A tryptophan dominates this site: it sits on a helix of the target, beside an aspartate, with small and greasy residues further along and charged loops at the edges. The target is 2-keto-4-pentenoate hydratase from *Actinophytocola*; the sequence shown may be a single domain. The binder is an 82-residue minibinder. Nothing here was measured at the bench: structures and effects alike are computed predictions.

Target sequence: MTAARFSPGALVEGPAAASIAFVLGSDVDGGTVWDVLAATRALCPVIVTGDRHVLGSPVPVPPVDLRLLGVVLERGGEVVATAAGAAQGHPAAAVAALGPLRAGEIVVTGPLASVGEVRSGDVLVASVGRLGSVEAAVV

Starting binder sequence: VEELLNEFGYSFLSPLPPKILKSFLKNFRKFSRKKSGGKPLSLGEQLDILEEFFKIFAKKHPEYFSEDSQERLEEFVEKKRN

Predicted starting complex, target first:
Amino acid sequence: MTAARFSPGALVEGPAAASIAFVLGSDVDGGTVWDVLAATRALCPVIVTGDRHVLGSPVPVPPVDLRLLGVVLERGGEVVATAAGAAQGHPAAAVAALGPLRAGEIVVTGPLASVGEVRSGDVLVASVGRLGSVEAAVV
Amino acid sequence: VEELLNEFGYSFLSPLPPKILKSFLKNFRKFSRKKSGGKPLSLGEQLDILEEFFKIFAKKHPEYFSEDSQERLEEFVEKKRN
Repeated sequence: MTAARFSPGALVEGPAAASIAFVLGSDVDGGTVWDVLAATRALCPVIVTGDRHVLGSPVPVPPVDLRLLGVVLERGGEVVATAAGAAQGHPAAAVAALGPLRAGEIVVTGPLASVGEVRSGDVLVASVGRLGSVEAAVV
Repeated sequence: VEELLNEFGYSFLSPLPPKILKSFLKNFRKFSRKKSGGKPLSLGEQLDILEEFFKIFAKKHPEYFSEDSQERLEEFVEKKRN
């Protein structure tokens, strides 16, 4: 329910979040978290507004439990939300729930660290432990 | 089997690189199908198969499994049986 296929676009006013994207390197042939992780080539930090995503640079899957990654959303240089990768269960579980997925697809988790409203001109930064950060301005 | 893999995975699979994880899942499922003949398995049967397979897999990948991995597996299996 909470994960979506990557939909690029400019950040818009309204609710905003930091999330994680899964860049798939092979088809996902099972329905478990482990099947998704086994198929994942890279992870990205993500800024989400509306149904639009801005991705950070891809990073190889780190050899750690992704539930324990720190997630931070900043607006205008101030932290406005924090979460763990496990904010909505294992991040790969939502990806597994989308059904069949193919190599080359990019899937974004539901919101992990979120804020109720951002406005035009706000600069957002989503940071995820081990994955780095991504910055973009709201239009 | 899928529920067992989920719980097992947090203790034993979580730190594995995706390539090794893919190998574990593929070969475990193949091994399990061979042992079951395609029939549903009781939890006890699933645990027996997992323990047997893990011994084989861990021996092939000593870089990811320490010498205490078997003891940890035995504890996991015993807890799930009870």

The tryptophan is target W34. In the starting model, binder helix 1 and the loop after it met W34 through Y10, L13 and S14, with Y10 also reaching target R67 and H90. Binder helix 2 laid P18, L21 and L25 over target W34, L37, A38 and V61. Around that greasy core, binder K22 hydrogen-bonded target S26, and binder R29 formed a salt bridge with target D35. Binder E2 sat near D35 too, with the same negative charge.

## Mutant 1: K22N, L25M, R29K

All three substitutions fell on binder helix 2. K22 hydrogen-bonded target S26 and lay against A38, L25 covered W34 and D35, and R29 paired with D35. Summary for K22N, L25M and R29K: a large predicted setback, so the starting binder remained the working design. The model could not place this mutant reliably, leaving no new contacts to read. Losing the positive charge at 22, near target acids, may have contributed.

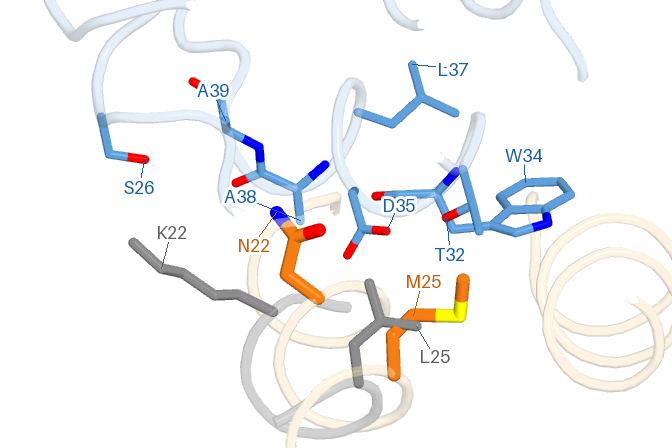
K22N and L25M (orange) over the old side chains (gray), laid onto the earlier design's pose, with target S26, T32, W34, D35, L37, A38 and A39 in blue. In every panel, a dashed line is a polar contact in that particular model; the text goes by what most predictions agree on, which may be fewer bonds.

## Mutant 2: E2Q, L21K, R29E

E2 on helix 1 sat near target D35, L21 on helix 2 packed against W34, L37 and A38, and R29 held its salt bridge with D35. Taken together, E2Q, L21K and R29E appeared to disfavor binding strongly in the predictions, and the working design stood. Again the pose was too uncertain to interpret. A charged lysine probably suited the greasy patch under L21 poorly, though the trio does not isolate it.

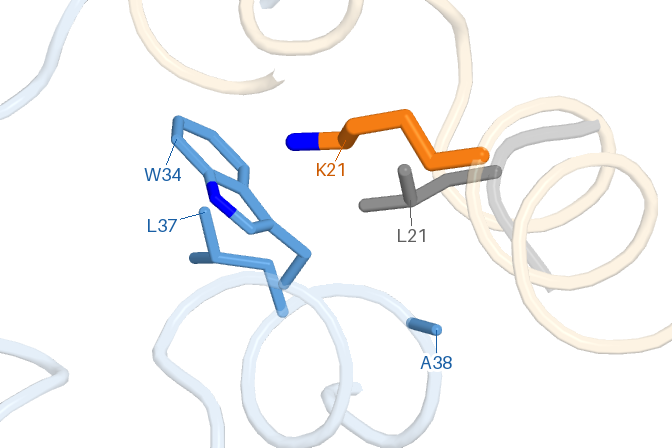
L21K laid onto the earlier design's pose, with target W34, L37 and A38.

## Mutant 3: S14K

S14, in the loop after helix 1, rested on target W34. Checked S14K in silico; it looked like a binder downgrade, plain rather than drastic, and it was not carried forward. With no trustworthy placement for K14, the contacts offered no explanation.

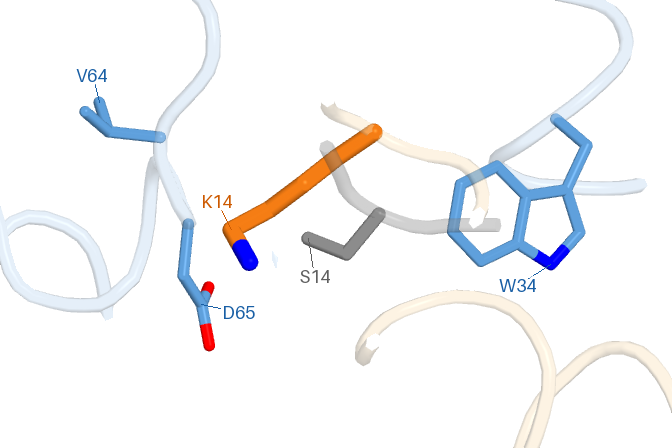
S14K in the binder loop, with target W34, V64 and D65.

## Mutant 4: P15F

P15, the next loop residue, made only slight contact with target P63. Owing to P15F, the complex was predicted to strengthen plainly, and this mutant became the working design. F15 packed against target V64, and the backbone of binder Y10 gained a hydrogen bond to R67. The likely reason is that a large aromatic ring buries more greasy surface than proline did.

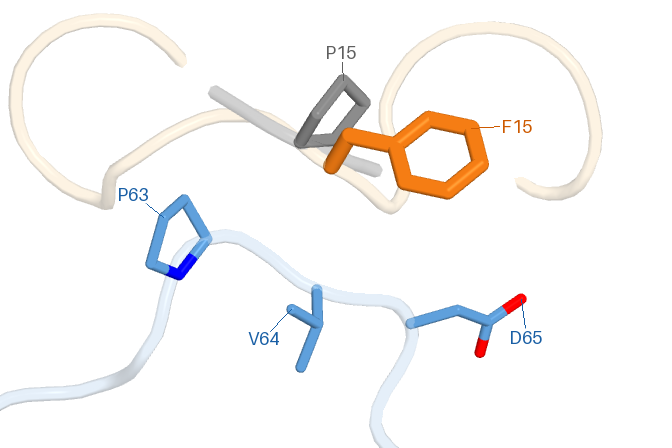
P15F in the binder loop, with target P63, V64 and D65.

## Mutant 5: G9D, P18K, L25Q

G9 on helix 1 only grazed target W34. P18, on helix 2, packed against A38 and V61, and L25 against W34 and D35. Summary for G9D, P18K and L25Q: a large predicted setback, with the working design unchanged. No dependable pose emerged. Two greasy contacts had been replaced by polar or charged side chains, a probable cost, but the shares of the three cannot be separated.

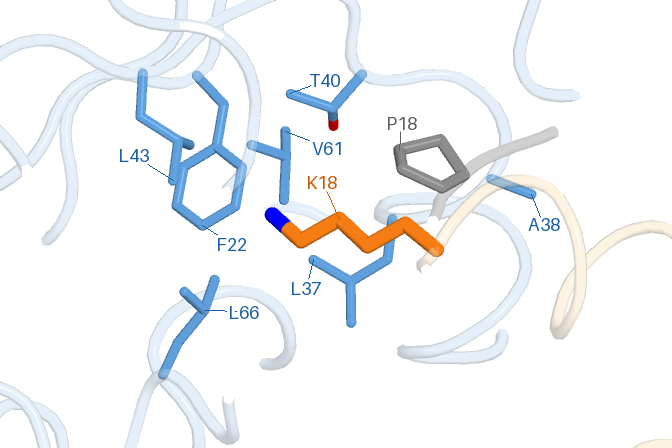
P18K laid onto the earlier design's pose, with target F22, L37, A38, T40, L43, V61 and L66.

## Mutant 6: Y10L, P17V, R29A

Y10 packed against target W34, R67 and H90, and its backbone hydrogen-bonded R67. P17 lightly met P63, while R29 paired with D35. Taken together, Y10L, P17V and R29A appeared to disfavor binding by a wide margin in the predictions, so the working design stayed. The modelled placement was unreliable. Alanine cannot form the salt bridge to D35, which may explain part of the loss.

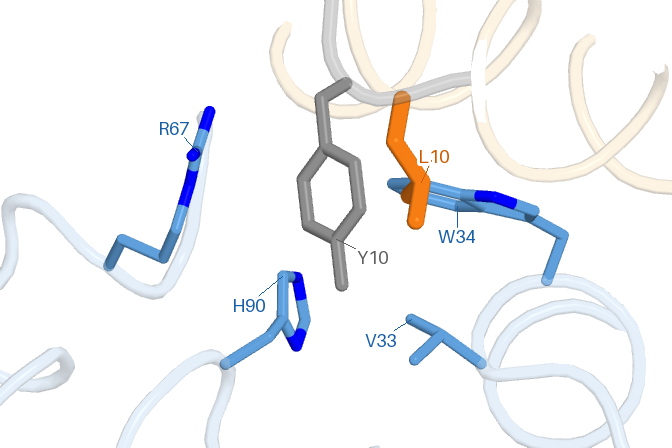
Y10L laid onto the earlier design's pose, with target V33, W34, R67 and H90.

## Mutant 7: Y10E, L13F, S14K

Y10 still covered target W34, R67 and H90, L13 had slight contact with W34, and S14 touched W34 and D65. Checked Y10E, L13F and S14K in silico; together they looked like a plain binder upgrade and became the working design. E10 kept W34 and formed a salt bridge with R67, F13 packed against W34, and K14 lay along W34 and D65 despite its like charge near R67. A hydrogen bond from N6 to W34 was lost. The negative charge of E10 may have offset K14's positive charge beside R67, which would fit the poorer result for S14K alone.

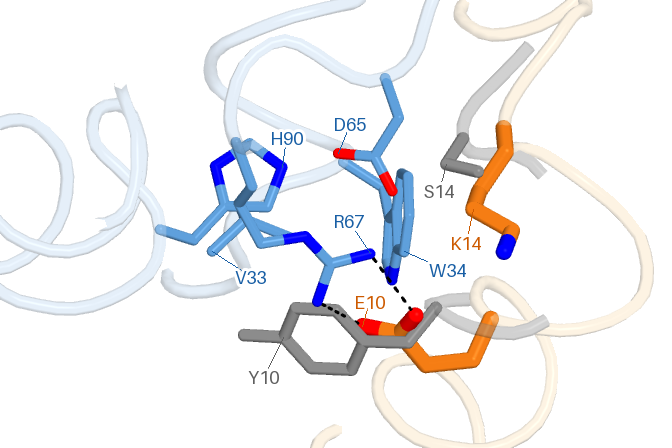
Y10E and S14K, with target V33, W34, D65, R67 and H90.

## Mutant 8: N6D

N6 on helix 1 packed against target T32, and its backbone hydrogen-bonded W34. Owing to N6D, the complex was predicted to stay about as it was, and the working design was kept. D6 preserved both contacts. The backbone bond does not rely on the side chain, which probably helps explain the tolerance.

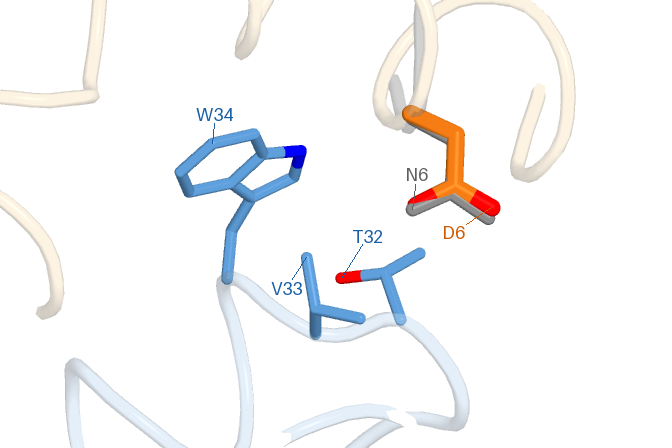
N6D on helix 1, with target T32, V33 and W34.

## Mutant 9: E71K

E71 lay on helix 4, without lasting contact with the target. Summary for E71K: a neutral predicted change, not carried forward. K71 made no steady contact either, so even a reversed charge probably sat too far away to matter.

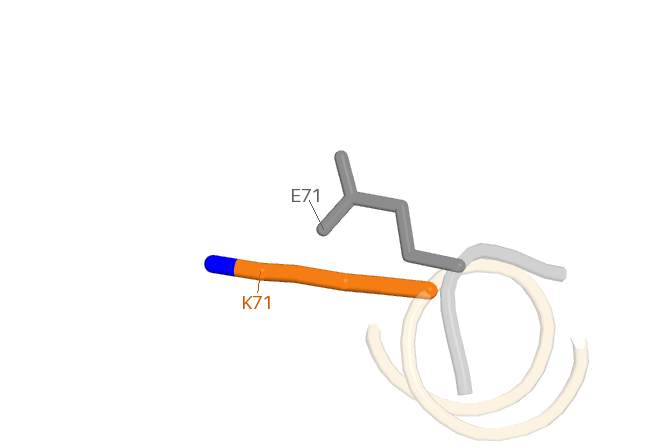
E71K on helix 4, where no target residue is close enough to be drawn.

## Mutant 10: K14R, P18W

K14 touched target W34 and D65, near R67; P18 packed against A38 and V61. Taken together, K14R and P18W appeared to disfavor binding heavily in the predictions, and the working design held. R14 formed a salt bridge with D65, and W18 reached L37 and V61. But F15 lost V64, and L21 lost L37 and A38. The bulk of W18 may have disturbed its greasy neighbors, though R14 changed alongside it.

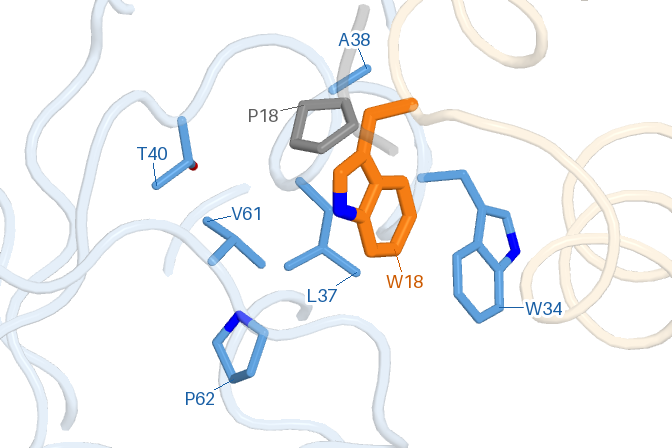
P18W on helix 2, with target W34, L37, A38, T40, V61 and P62.

## Mutant 11: E10D, K39S

E10 packed against target W34 and paired with R67, while K39, in a distant loop, had no steady contact. Checked E10D and K39S in silico; the pair looked like a plain binder downgrade, and the working design remained. D10 kept the salt bridge but lost W34, and the N6 side chain gained a hydrogen bond to the backbone of V33. Aspartate is shorter than glutamate, a likely reason for the lost packing.

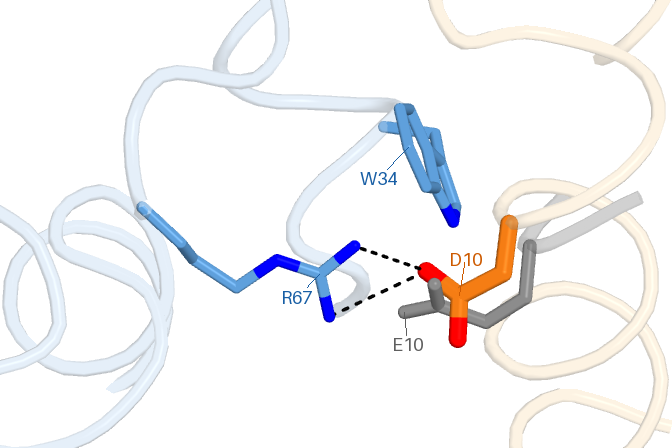
E10D on helix 1, with target W34 and R67.

## Mutant 12: E10D, F13M, P18S

E10 and F13 both packed against target W34, E10 also pairing with R67; P18 covered A38 and V61. Owing to E10D, F13M and P18S, the complex was predicted to weaken greatly, and the working design was retained. D10 again kept R67 without W34, and M13 stayed on W34. S18 hydrogen-bonded the backbones of L37 and T40 and kept A38, but lost V61. Small, polar serine probably gave up useful greasy contact, though no single substitution can be blamed.

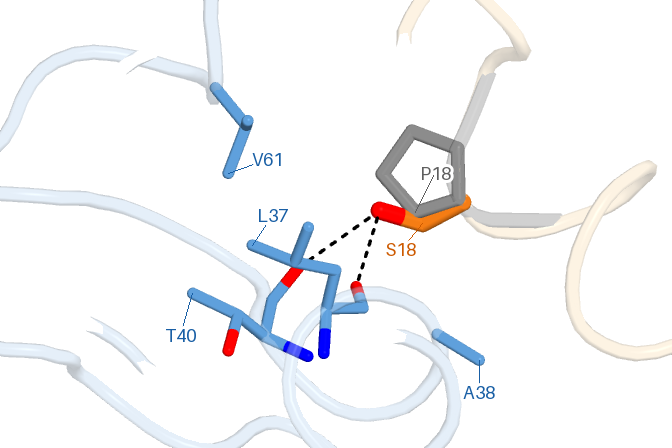
P18S on helix 2, with target L37, A38, T40 and V61.

## Mutant 13: E10K, K14Y

E10 held target R67 and W34; K14 lay against W34 and D65. Summary for E10K and K14Y: a large predicted setback, leaving the working design in place. Y14 packed broadly, against W34, D65, R67 and H90, but K10 merely brushed W34. N6 gained a hydrogen bond to W34 and lost T32. Trading an acid for a base near R67 removed a salt bridge, probably outweighing the added aromatic contact.

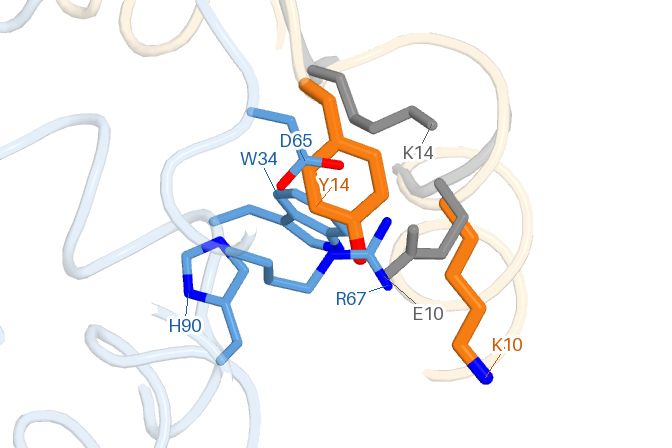
E10K and K14Y, with target W34, D65, R67 and H90.

## Mutant 14: L5I, S32V

L5 on helix 1 made slight contact with target W34, and S32 on helix 2 had none that lasted. Taken together, L5I and S32V appeared to favor binding plainly in the predictions, and the pair entered the working design. I5 lightly met T32 as well as W34, while V32 remained without steady contact. So small a change does not explain the gain, nor show which substitution produced it.

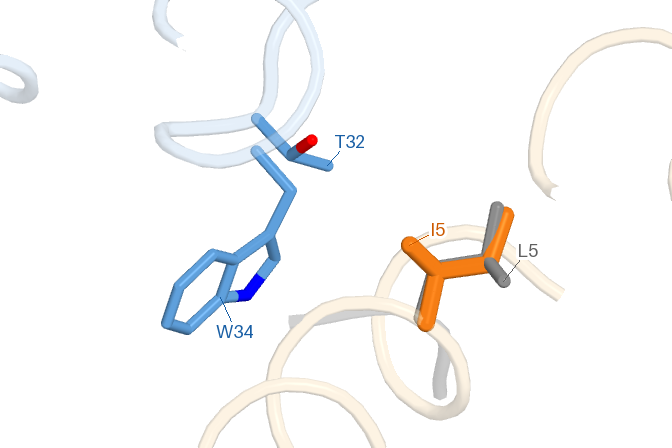
L5I on helix 1, with target T32 and W34.

## Mutant 15: N6D

This repeated the earlier substitution in the updated working design, where N6 still packed against target T32 and its backbone bonded W34. Checked N6D in silico; it looked like a wash, and N6 was kept. D6 made the same two contacts, consistent with a position that accepts either side chain.

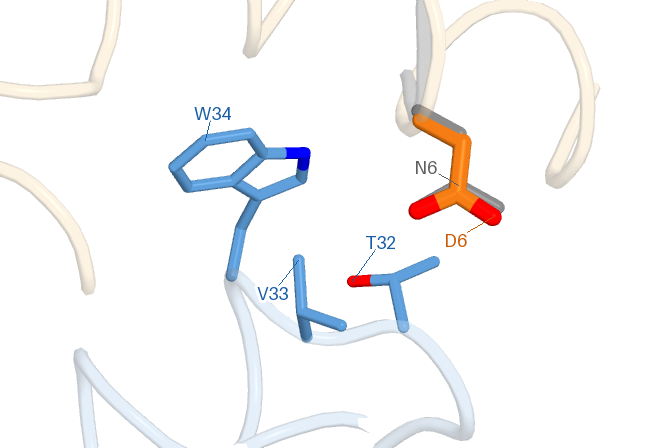
N6D on helix 1, with target T32, V33 and W34.

## Mutant 16: K34E, K39R, Q46E

K34 on helix 2, K39 in a loop and Q46 on helix 3 all lacked steady target contact. Owing to K34E, K39R and Q46E, the complex was predicted to stay about as before, and the working design was unchanged. None of the new side chains found a lasting contact, so their charges probably had little to act on.

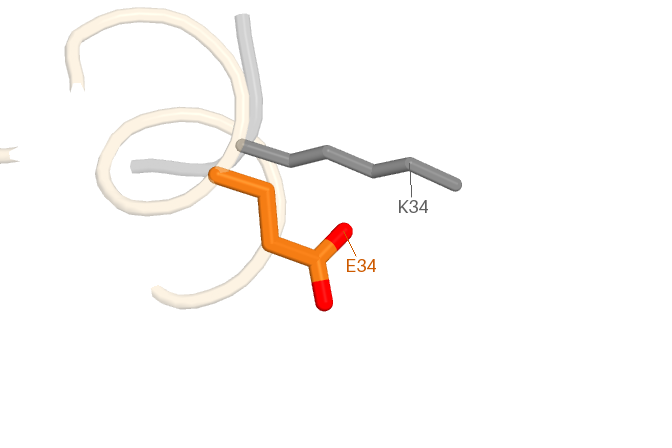
K34E on helix 2, where no target residue is close enough to be drawn.

## Mutant 17: F8V

F8 lay on helix 1 but had no steady contact with the target. Summary for F8V: a neutral predicted change, not carried forward. V8 made no steady contact either, in keeping with a position away from the interface.

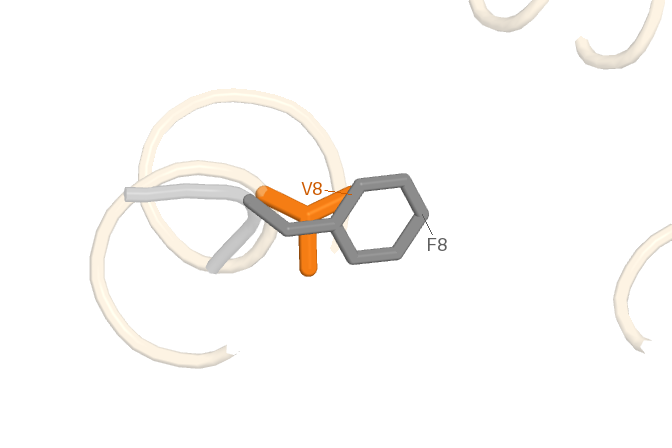
F8V on helix 1, where no target residue is close enough to be drawn.

## The final design

The best design was the one carrying L5I, Y10E, L13F, S14K, P15F and S32V, predicted to be far better than the start, with a confidently modelled interface. Its K14 now formed a salt bridge with target D65, and K22 bonded S26, D27 and D29.

Final binder sequence: VEELINEFGESFFKFLPPKILKSFLKNFRKFVRKKSGGKPLSLGEQLDILEEFFKIFAKKHPEYFSEDSQERLEEFVEKKRN

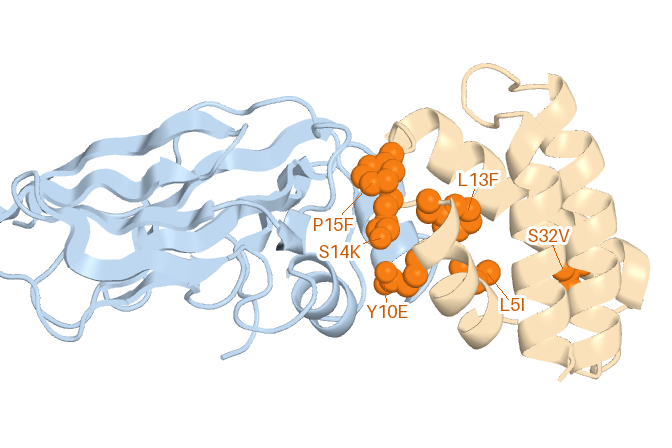
The whole final complex, target pale blue and binder pale orange, with side chains that differ from the start as orange spheres.

## What this target wants from a binder

The predictions favor a greasy core over target W34, L37, A38 and V61, supplied by binder P18, L21 and L25. Lysine, tryptophan and serine at 18, lysine at 21, and methionine or glutamine at 25 all appeared in much weaker mutants, always alongside other changes. An aromatic at 15 has the clearest support, since P15F was tested alone; F13 adds contact with W34.

Charge should follow the target's edges. Glutamate at 10 can reach both R67 and W34; aspartate and lysine there came with losses. Lysine at 14 suits D65 in the final setting, but failed alone in the starting one, so it is best judged together with position 10. Keeping K22 near D27 and D29, and R29 against D35, is the safer course: every mutant that changed either was predicted to be far weaker, even with lysine at 29, though none isolated them.

Position 6 tolerates asparagine or aspartate. The changes tried at 8, 34, 46 and 71, away from the target, were predicted to matter little. The benefit of L5I with S32V is worth keeping, but its cause remains open.